The target was a LexA family protein from Ralstonia syzygii, and the sequence used may be one domain of it: MNQKSLPLAGERSACPSFTDKQGQYLAFIWAYHLINGRAPAERDMQRFFGVTAPSVHHMVLNLERDGLLRRQAGIARSIELLVDHNCLPVLQPTQTVITSVLRY

The starting binder was a nanobody of 118 residues: QVQLVESGGGLVQAGGSLRLSCAASGSISSIVIMGWYRQAPGKERELVAAIFMVNGFPYYADSVKGRFTISRDNAKNTVYLQMNSLKPEDTAVYYCAAGLYRSPSLYWGQGTQVTVSS

A model of the two together, with the target as the first chain:
């Protein structure tokens, strides 16, 4: 409880905006790093989310463009999150994604 | 807070099998990922396998792929490590670990000894 010892304006520091889908990728990247001690490769995201390589790459570029992560192009596992872990959403089950698609 | 309790360790001959269990209690709804690490004497602790609680997606270290299987039960508060084709180099203390939602570090169990004799 670091906030108990000092009233900080930072306790209200804004989390960056991101879409629900962006948030799911950020949460996965964070959790993967927490347990593996290194960033996921794009292939790890393909397998986890069940999506194509171009889809993952487009999302990674999207996240980088929006300032939510940085990376070194051409270097695997170089992703660094720029979003505080306190801003990250809970990972959603695959069923939630399927339900969203079925709305159409 | 999460408490993790490992069980199932022991002595086994090379080629044999063991099944480890890790029961989680406390704030279990906050658990995002659980895993097994191992540490042999004089070595660094290393990840063995991990599983995402939301969908059961597993990850394995290369040294154990095809031999070890991580799984969870339907309650999502116990994970298992099935260890087949055990080798003497698998000898270590095996630790359960959990990553919680918005927590910056892993929670750890106390460890269970696995000894594989030749």
């Amino acid at each position: 409880m670091n906030q108990k010892s000092l009233p900080l304006a930072g306790e209200r520091s804004a989390c960056p905006s991101f879409t629900d889908k962006q948030g799911q990728y950020l949460a996965f990247i964070w959790a993967y790093h927490l347990i593996n001690g290194r960033a996921p490769a794009e292939r790890d995201m393909q397998r986890f989310f069940g999506v194509t390589a171009p889809s993952v790459h487009h999302m990674v570029l999207n996240l980088e463009r929006d300032g939510l992560l940085r990376r070194q192009a051409g270097i695997a596992r170089s992703i660094e999150l720029l979003v505080d872990h306190n801003c990250l959403p809970v990972l959603q089950p695959t069923q939630t994604v399927i339900t969203s698609v079925l709305r159409y | 807070q999460v408490q993790l309790v490992e069980s199932g360790g022991g002595l086994v001959q090379a080629g044999g099998s063991l099944r480890l269990s890790c029961a989680a209690s406390g704030s279990i709804s906050s658990i995002v990922i659980m895993g097994w690490y191992r540490q042999a004497p004089g070595k660094e602790r290393e990840l063995v396998a991990a599983i995402f609680m939301v969908n059961g997606f597993p990850y394995y270290a290369d040294s154990v792929k095809g031999r070890f299987t991580i799984s969870r039960d339907n309650a999502k508060n116990t994970v298992y490590l099935q260890m087949n084709s055990l080798k003497p180099e698998d000898t270590a203390v095996y630790y359960c670990a959990a990553g919680l939602y918005r927590s910056p570090s892993l929670y750890w169990g106390q460890g269970t000894q696995v000894t594989v004799s030749s």

Residues in both chains are numbered sequentially along the sequences shown. LexA proteins are best known as repressors that control the bacterial response to DNA damage. The structures and the binding effects described here were all computed, not measured, and experiments would be needed to confirm them.

The site on the target combined helices and a loop. The helical part included F28, W30, A31, Y32, L34, I35, N36, D44, R47 and F48, with H85, N86 and C87 further along the chain. The loop part ran from L88 through P89, V90, L91, Q92 and P93 to T94, and G37 also lay in a loop. It was therefore a largely greasy surface with polar and charged groups around it.

The starting nanobody met this surface with its second and third CDR loops, helped by I33 in CDR1 and by two framework residues, Y37 and L47. In CDR2, the binder's F52 sat among the target's F28, A31, F48 and L91, while its F57 lay against R47 and F48. In CDR3, the binder's Y101 rested on the target's P89 and V90, R102 hydrogen-bonded to the backbone of N86 and L88, and L106 touched L34. Mutations were then tried in steps, each made on the running best, which at first was this starting design.

The first step was F52W, in CDR2. In simulations of the complex with the target, the F52W variant was predicted to bind about as favorably as the running best, which stayed as it was. The original phenylalanine touched the target's F28, A31, F48 and L91. Tryptophan kept all four and added Y32, while the binder's V54 exchanged L91 for F48. Both side chains are large and aromatic, which probably explains why so little changed.

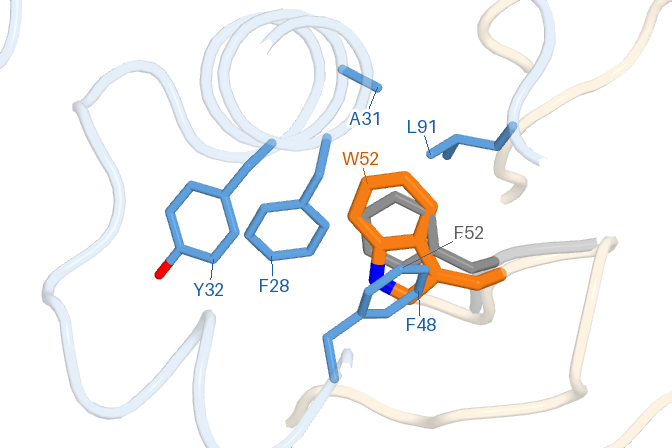
Close-up of F52W with the target's F28, A31, Y32, F48 and L91; the old side chain is gray, the new one orange and the target's residues blue. Only one of the repeated predictions is pictured each time, with dashes for its possible hydrogen bonds; some don't hold up in repeat predictions, and the text doesn't count them.

The next step was V54D, also in CDR2. Predicted affinity for the V54D variant stayed about the same, and the mutation was not carried forward. Valine had touched the target's L91, Q92 and P93. Aspartate kept Q92 and P93, gave up L91, and gained contact with T94 along with hydrogen bonds to its side chain and backbone. The new polar contacts may have paid for the lost greasy one.

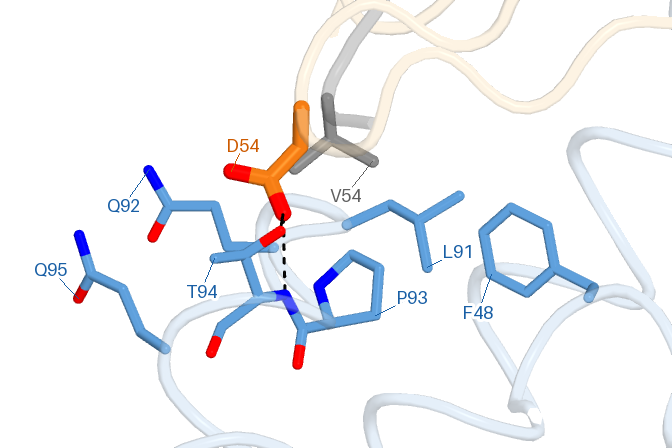
Close-up of V54D with the target's F48, L91, Q92, P93 and T94.

The next step paired N55M in CDR2 with L106M in CDR3. Modelling suggested that N55M and L106M together made the nanobody bind the target far worse, so the running best stood. N55 had touched only the target's F48, whereas M55 reached F48, L91, Q92 and P93. M106 still met L34, as the leucine had. The binder's V54, however, lost L91 and Q92, perhaps because the longer M55 crowded it out. That is a modest loss beside so large a drop, and the pair cannot be separated.

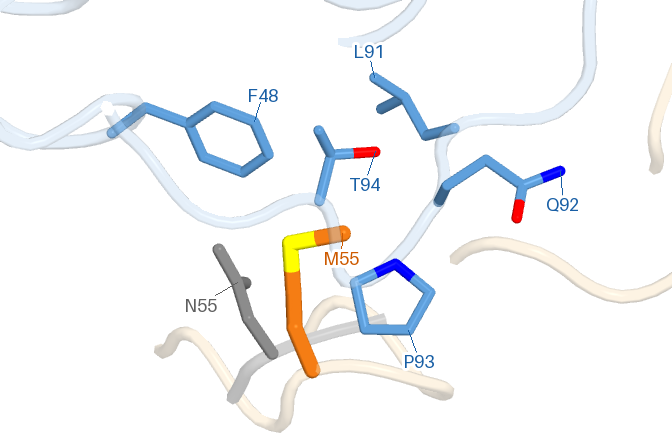
Close-up of N55M with the target's F48, L91, Q92, P93 and T94.

Then came F52Y in CDR2 together with S105Y in CDR3. Relative to the running best, the pair seemed, by prediction, to disfavor complex formation with the target, and it was dropped. Y52 kept the target's F28 and F48 and L91 but lost A31. Residue 105 stayed at the edge of the interface, near L34, before and after. Tyrosine's added hydroxyl may have suited the greasy surroundings of position 52 poorly, though S105Y could have contributed too.

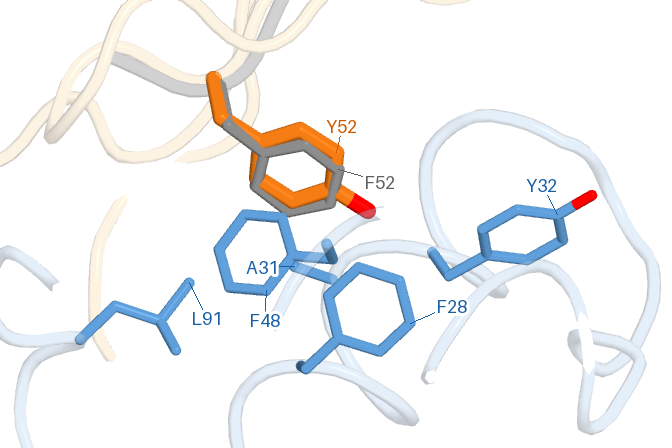
Close-up of F52Y with the target's F28, A31, Y32, F48 and L91.

Y59K, at the end of CDR2, was tested alone. In simulations of the complex, the Y59K variant was predicted to bind about as well as the running best, which was kept. Lysine touched the same two target residues as tyrosine, Y32 and N36. It also brought a positive charge close to the target's R38 and R77. Like charges repel, but any cost was apparently small or balanced by the contacts that remained.

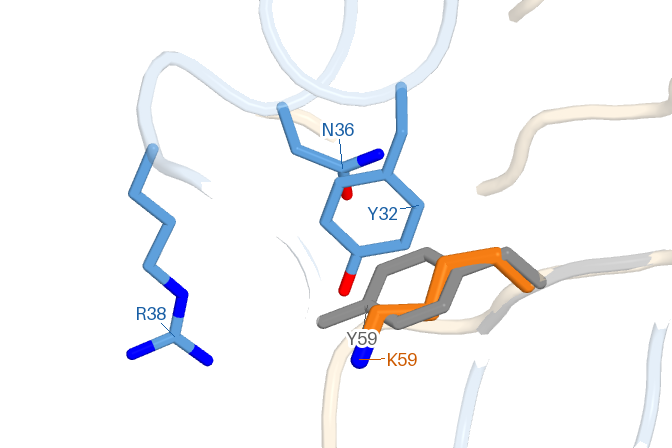
Close-up of Y59K with the target's Y32, N36 and R38.

A50N changed a small residue at the start of CDR2. Predicted affinity for the A50N variant stayed about the same, and A50 was retained. Both side chains touched the target's I35, and asparagine added a hydrogen bond to N36. Around it, the binder's F52 gained Y32 and L106 gained I35, while V54 lost L91. The extra contacts brought no visible predicted benefit, possibly because burying a polar amide has a cost of its own.

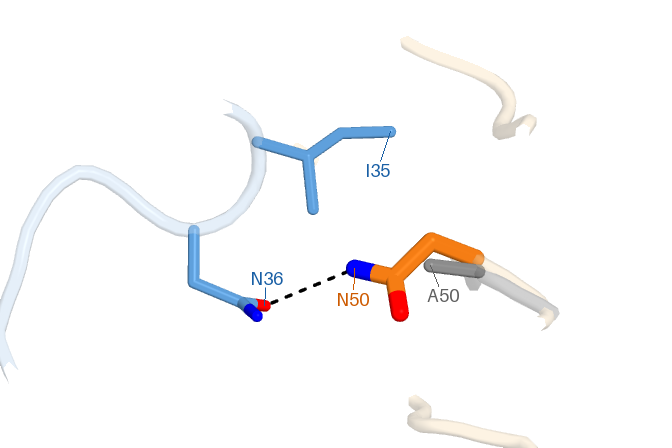
Close-up of A50N with the target's I35 and N36.

The next step combined F57P in CDR2 with R102Y in CDR3. The computed verdict on F57P with R102Y was that the nanobody bound the target far worse, and neither mutation was kept. F57 had lain against the target's R47 and F48; P57 kept only R47. R102 had hydrogen-bonded to the backbone of N86 and L88; Y102 still touched N86 but made neither bond. The binder's N55 also lost F48, and Y101 lost P89. Losing an aromatic contact and two hydrogen bonds together fits the large drop, but the shares cannot be told apart.

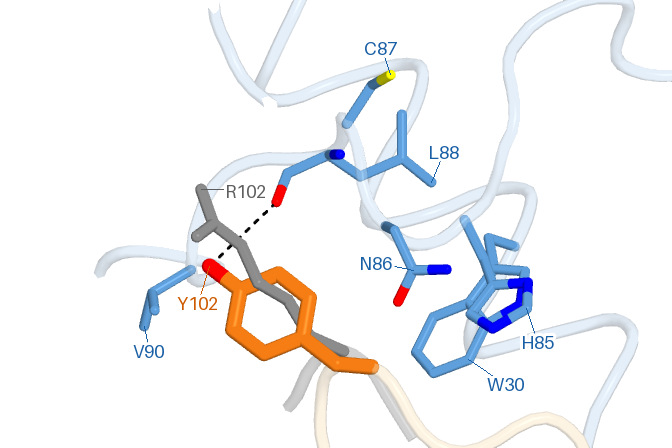
Close-up of R102Y with the target's W30, H85, N86, C87, L88 and V90.

I33V in CDR1 was tried with R102Q in CDR3. Relative to the running best, the two together seemed, by prediction, to favor complex formation with the target, and the double mutant became the new running best. V33 still touched the target's I35, as the isoleucine had. Q102 kept the contact with N86 and both hydrogen bonds, to the backbone of N86 and L88, without arginine's positive charge. Nearby, the binder's F52 gained Y32 and L106 gained I35, though Y37 no longer lay against I35. The added greasy contacts may have helped, but which mutation mattered more is unknown.

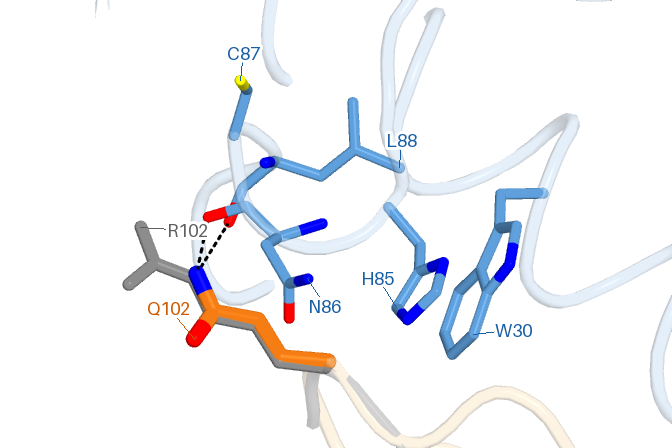
Close-up of R102Q with the target's W30, H85, N86, C87 and L88.

P58A, in CDR2, was made on that new background. In simulations of the complex with the target, the P58A variant was predicted to bind more favorably than the running best, and it was carried forward. Neither side chain did much directly: P58 had no lasting contact with the target, and A58 only came near R47. The changes were in its neighbors, where the binder's F57 gained F28 and Y59 exchanged D44 for N36. Alanine lacks proline's rigid ring, so the loop may have settled more easily, but the contacts alone do not settle the matter.

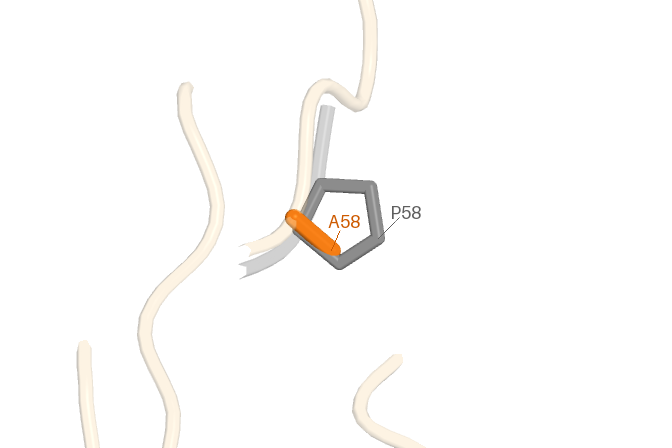
Close-up of P58A, where no target residue is close enough to be drawn.

The next step joined Y59L in CDR2 to L106W in CDR3. Predicted affinity for the Y59L and L106W variant went down, and the running best was unchanged. Y59 had touched the target's N36 and hydrogen-bonded to R38. L59 met Y32 and I35 instead, with no hydrogen bond. W106 kept L34 and I35 and added a hydrogen bond to the backbone of L34. Leucine cannot replace tyrosine's polar contact, which may account for part of the decline, but the bulkier W106 could also have played a role.

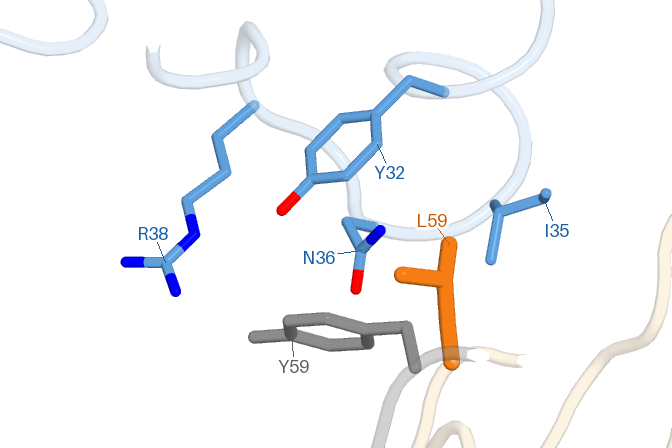
Close-up of Y59L with the target's Y32, I35, N36 and R38.

G35D, in CDR1, was paired with Y101N in CDR3. By prediction, G35D with Y101N made the nanobody bind the target far worse, and both were discarded. G35 had only grazed the target's I35, while D35 pressed directly against it. N101 kept V90 but lost P89. Placing a charged side chain against a greasy isoleucine is a likely source of trouble, though the smaller N101 changed at the same time.

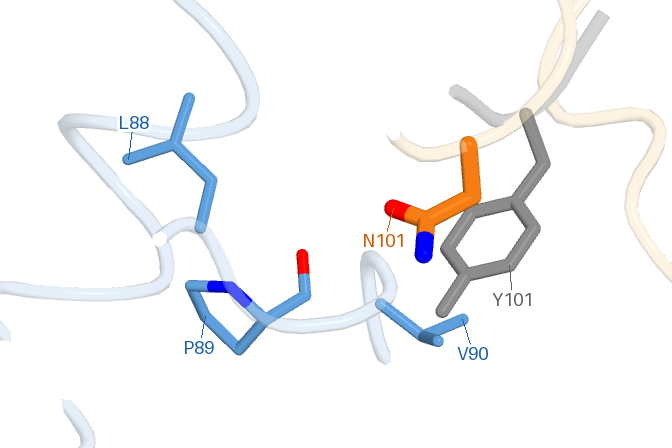
Close-up of Y101N with the target's L88, P89 and V90.

V54Y, in CDR2, was tried with P104I in CDR3. Relative to the running best, this pair seemed, in the model, to disfavor complex formation with the target strongly, so it was not kept. V54 had touched the target's F48, Q92 and P93; Y54 kept F48 and Q92 but lost P93. I104 still met H85, as the proline had. The binder's F57 also lost F28. Tyrosine may simply have been too large for the place valine filled, yet the lost contacts look small for so large a drop.

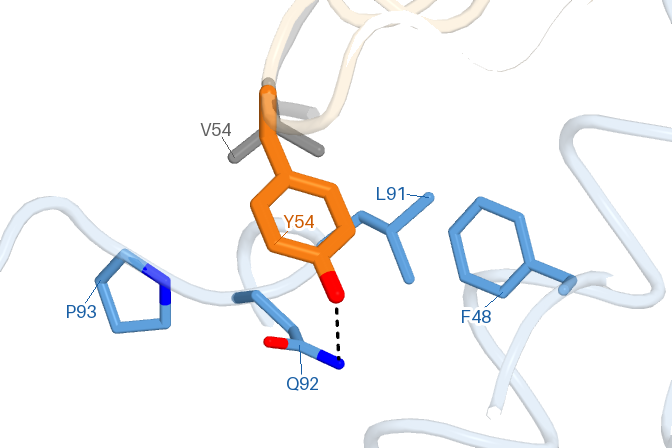
Close-up of V54Y with the target's F48, L91, Q92 and P93.

The next step put F57V in CDR2 together with S103V in CDR3. In simulations of the complex, the F57V and S103V variant was predicted to bind more favorably than the running best, and it took over that role. V57 kept the target's R47 and F48 but gave up F28. The binder's Y59 then took up F28 and D44, with a hydrogen bond to the backbone of D44, and let go of N36. V103 stayed at the margin near W30 and L34. The smaller valine may have made room for Y59, though S103V's share is unknown.

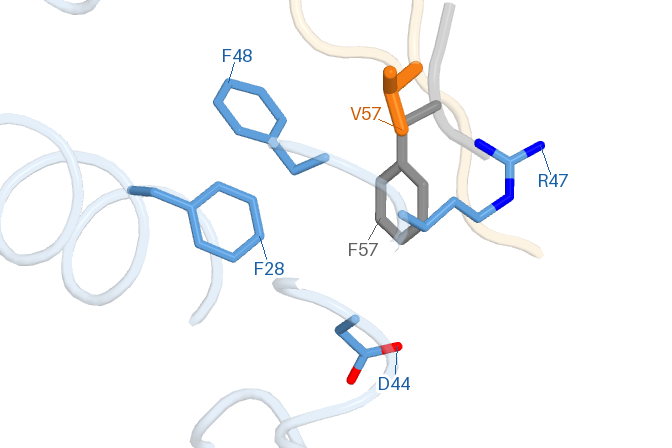
Close-up of F57V with the target's F28, D44, R47 and F48.

Y101F removed one hydroxyl from CDR3. Predicted affinity for the Y101F variant stayed about the same, and Y101 was retained. Tyrosine had hydrogen-bonded to the backbone of the target's L88 while resting on P89 and V90. Phenylalanine lost the bond and kept both contacts, and the binder's Q102 gained H85. The aromatic ring, common to both, probably supplied most of what this position offered.

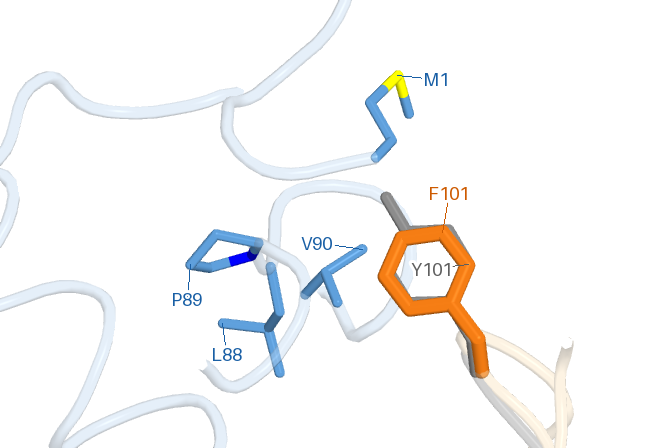
Close-up of Y101F with the target's L88, P89 and V90.

L106N, in CDR3, exchanged a greasy side chain for a polar one. The modelled effect of L106N was that the nanobody bound the target no differently, to within a small margin, and the running best remained in place. Leucine had touched the target's L34 and I35. Asparagine kept L34, lost I35, and formed a hydrogen bond to the backbone of L34. That bond may have made up for the missing greasy contact.

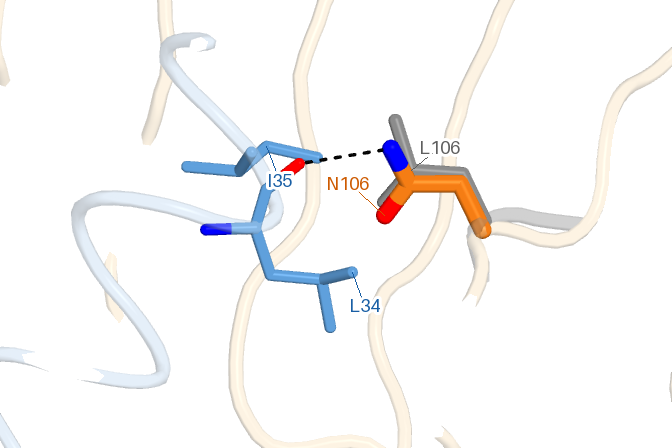
Close-up of L106N with the target's L34 and I35.

Y101S and P104Q, both in CDR3, were tested together. Relative to the running best, the pair seemed, by prediction, to leave complex formation with the target about unaffected, and it was not adopted. Y101 had rested on the target's P89 and V90 and hydrogen-bonded to the backbone of L88. S101 only skimmed W30, P89 and V90. Q104 still touched H85, as the proline had. The contacts do not explain why so much could be lost at position 101 at so little predicted cost.

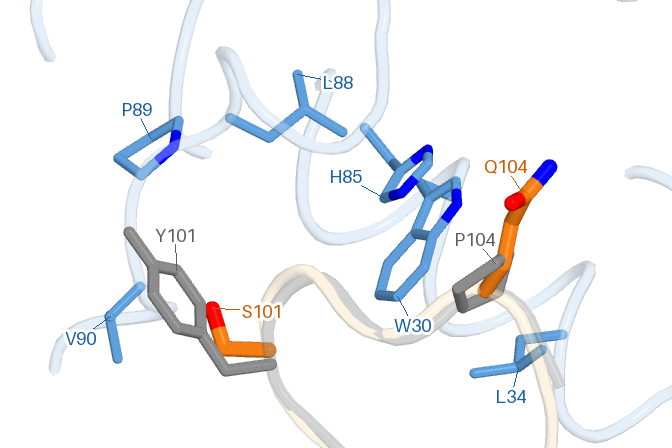
Close-up of Y101S and P104Q with the target's W30, L34, H85, L88, P89 and V90.

N55Y, in CDR2, was combined with G99Y in CDR3. In simulations of the complex with the target, the N55Y and G99Y variant was predicted to bind far less favorably than the running best, which was kept. N55 had touched the target's F48 and T94 and hydrogen-bonded to the backbone of F48. Y55 met Q92 and P93 instead, and Y99 now pressed on W30 and L34, where G99 had only come close to L34. The whole binder was modelled in a shifted position, and V54 and V57 lost contacts as well. Two bulky rings added at once may have forced the move.

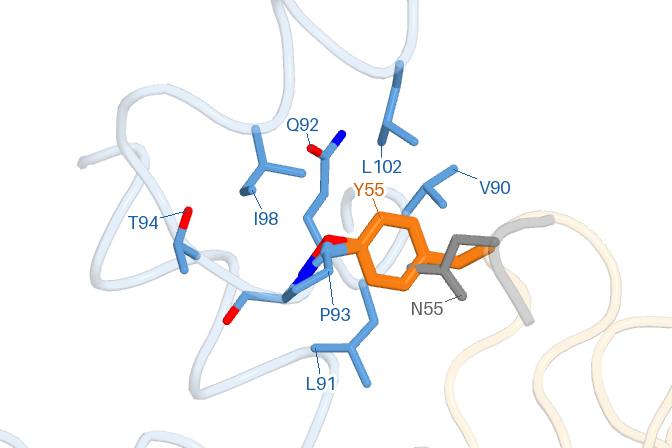
Close-up of N55Y, with the old binder laid onto the new pose, and the target's V90, L91, Q92, P93 and T94.

M34V, in CDR1, was paired with S105E in CDR3. Predicted affinity for the M34V and S105E variant stayed about the same, and neither mutation was carried forward. Residue 34 only came near the target's I35, and residue 105 only came near L34, in both versions. The binder's Y101 lost its hydrogen bond to the backbone of L88. Because both positions lay at the edge of the contact, their side chains probably had little influence.

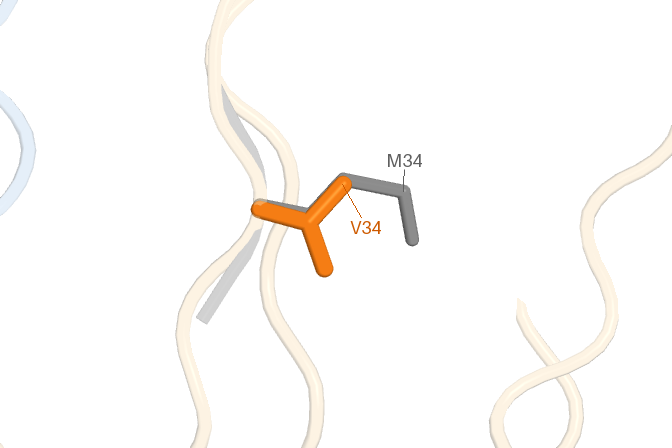
Close-up of M34V, where no target residue is close enough to be drawn.

A58Q, in CDR2, was tried with L106K in CDR3. The prediction for A58Q with L106K was that the nanobody bound the target far worse, and the running best stood. Q58 lost even the slight approach to R47 that A58 had made. L106 had touched the target's L34 and I35; K106 left both and lay against L102, outside the original site. The binder again shifted on the target. A charged lysine suits a greasy patch poorly, which may have helped to dislodge it, though A58Q cannot be excluded.

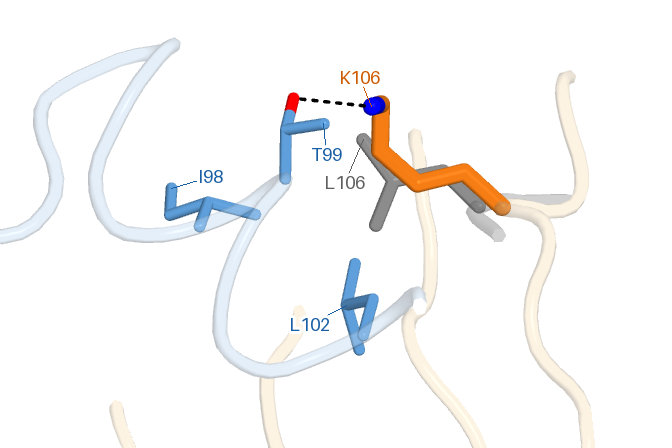
Close-up of L106K, with the old binder laid onto the new pose, and the target's I98, T99 and L102.

The overall best was therefore the design carrying I33V, R102Q, P58A, F57V and S103V, which was predicted to bind far more favorably than the starting nanobody: QVQLVESGGGLVQAGGSLRLSCAASGSISSIVVMGWYRQAPGKERELVAAIFMVNGVAYYADSVKGRFTISRDNAKNTVYLQMNSLKPEDTAVYYCAAGLYQVPSLYWGQGTQVTVSS

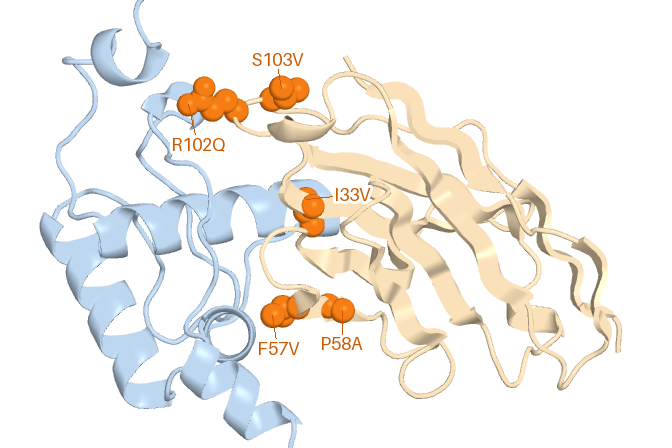
The whole final complex, with the target pale blue, the binder pale orange and the side chains that differ from the start shown as orange spheres.

What did this target want from a binder? The predictions favored a large, purely greasy aromatic at position 52, set among the target's F28, A31, Y32, F48 and L91. Phenylalanine and tryptophan did about equally well, while tyrosine fared worse in company with S105Y. Beside it, position 57 favored a modest greasy side chain against R47 and F48. Valine came with a gain and proline with a heavy loss, each alongside a second mutation.

Position 54 accepted either valine or aspartate near the target's loop from L91 to T94, but tyrosine there belonged to a failing pair. Position 55 was best left as asparagine, since methionine and tyrosine each appeared in pairs with much weaker predicted binding. Position 58 favored small alanine over proline, and glutamine there was part of a poor pair. Position 59 tolerated lysine in place of tyrosine, while leucine was doubtful.

In CDR3, position 102 favored a side chain that hydrogen-bonds to the backbone of N86 and L88. Glutamine kept those bonds and tyrosine did not. Position 106, facing L34 and I35, accepted leucine or asparagine, while lysine came with a displaced binder. Position 101 was more forgiving than its contacts suggested: phenylalanine was neutral, and so was serine alongside P104Q. In CDR1, a small greasy residue at position 33 suited I35, and an aspartate at position 35 is best avoided.

The broad lesson, as far as the predictions go, is to keep greasy side chains of fitting size over the helices, keep the hydrogen bonds to the N86 and L88 backbone, and be wary of adding bulk or charge where the binder already sits close. Where mutations were tested only in pairs, testing each one alone would show which of them mattered.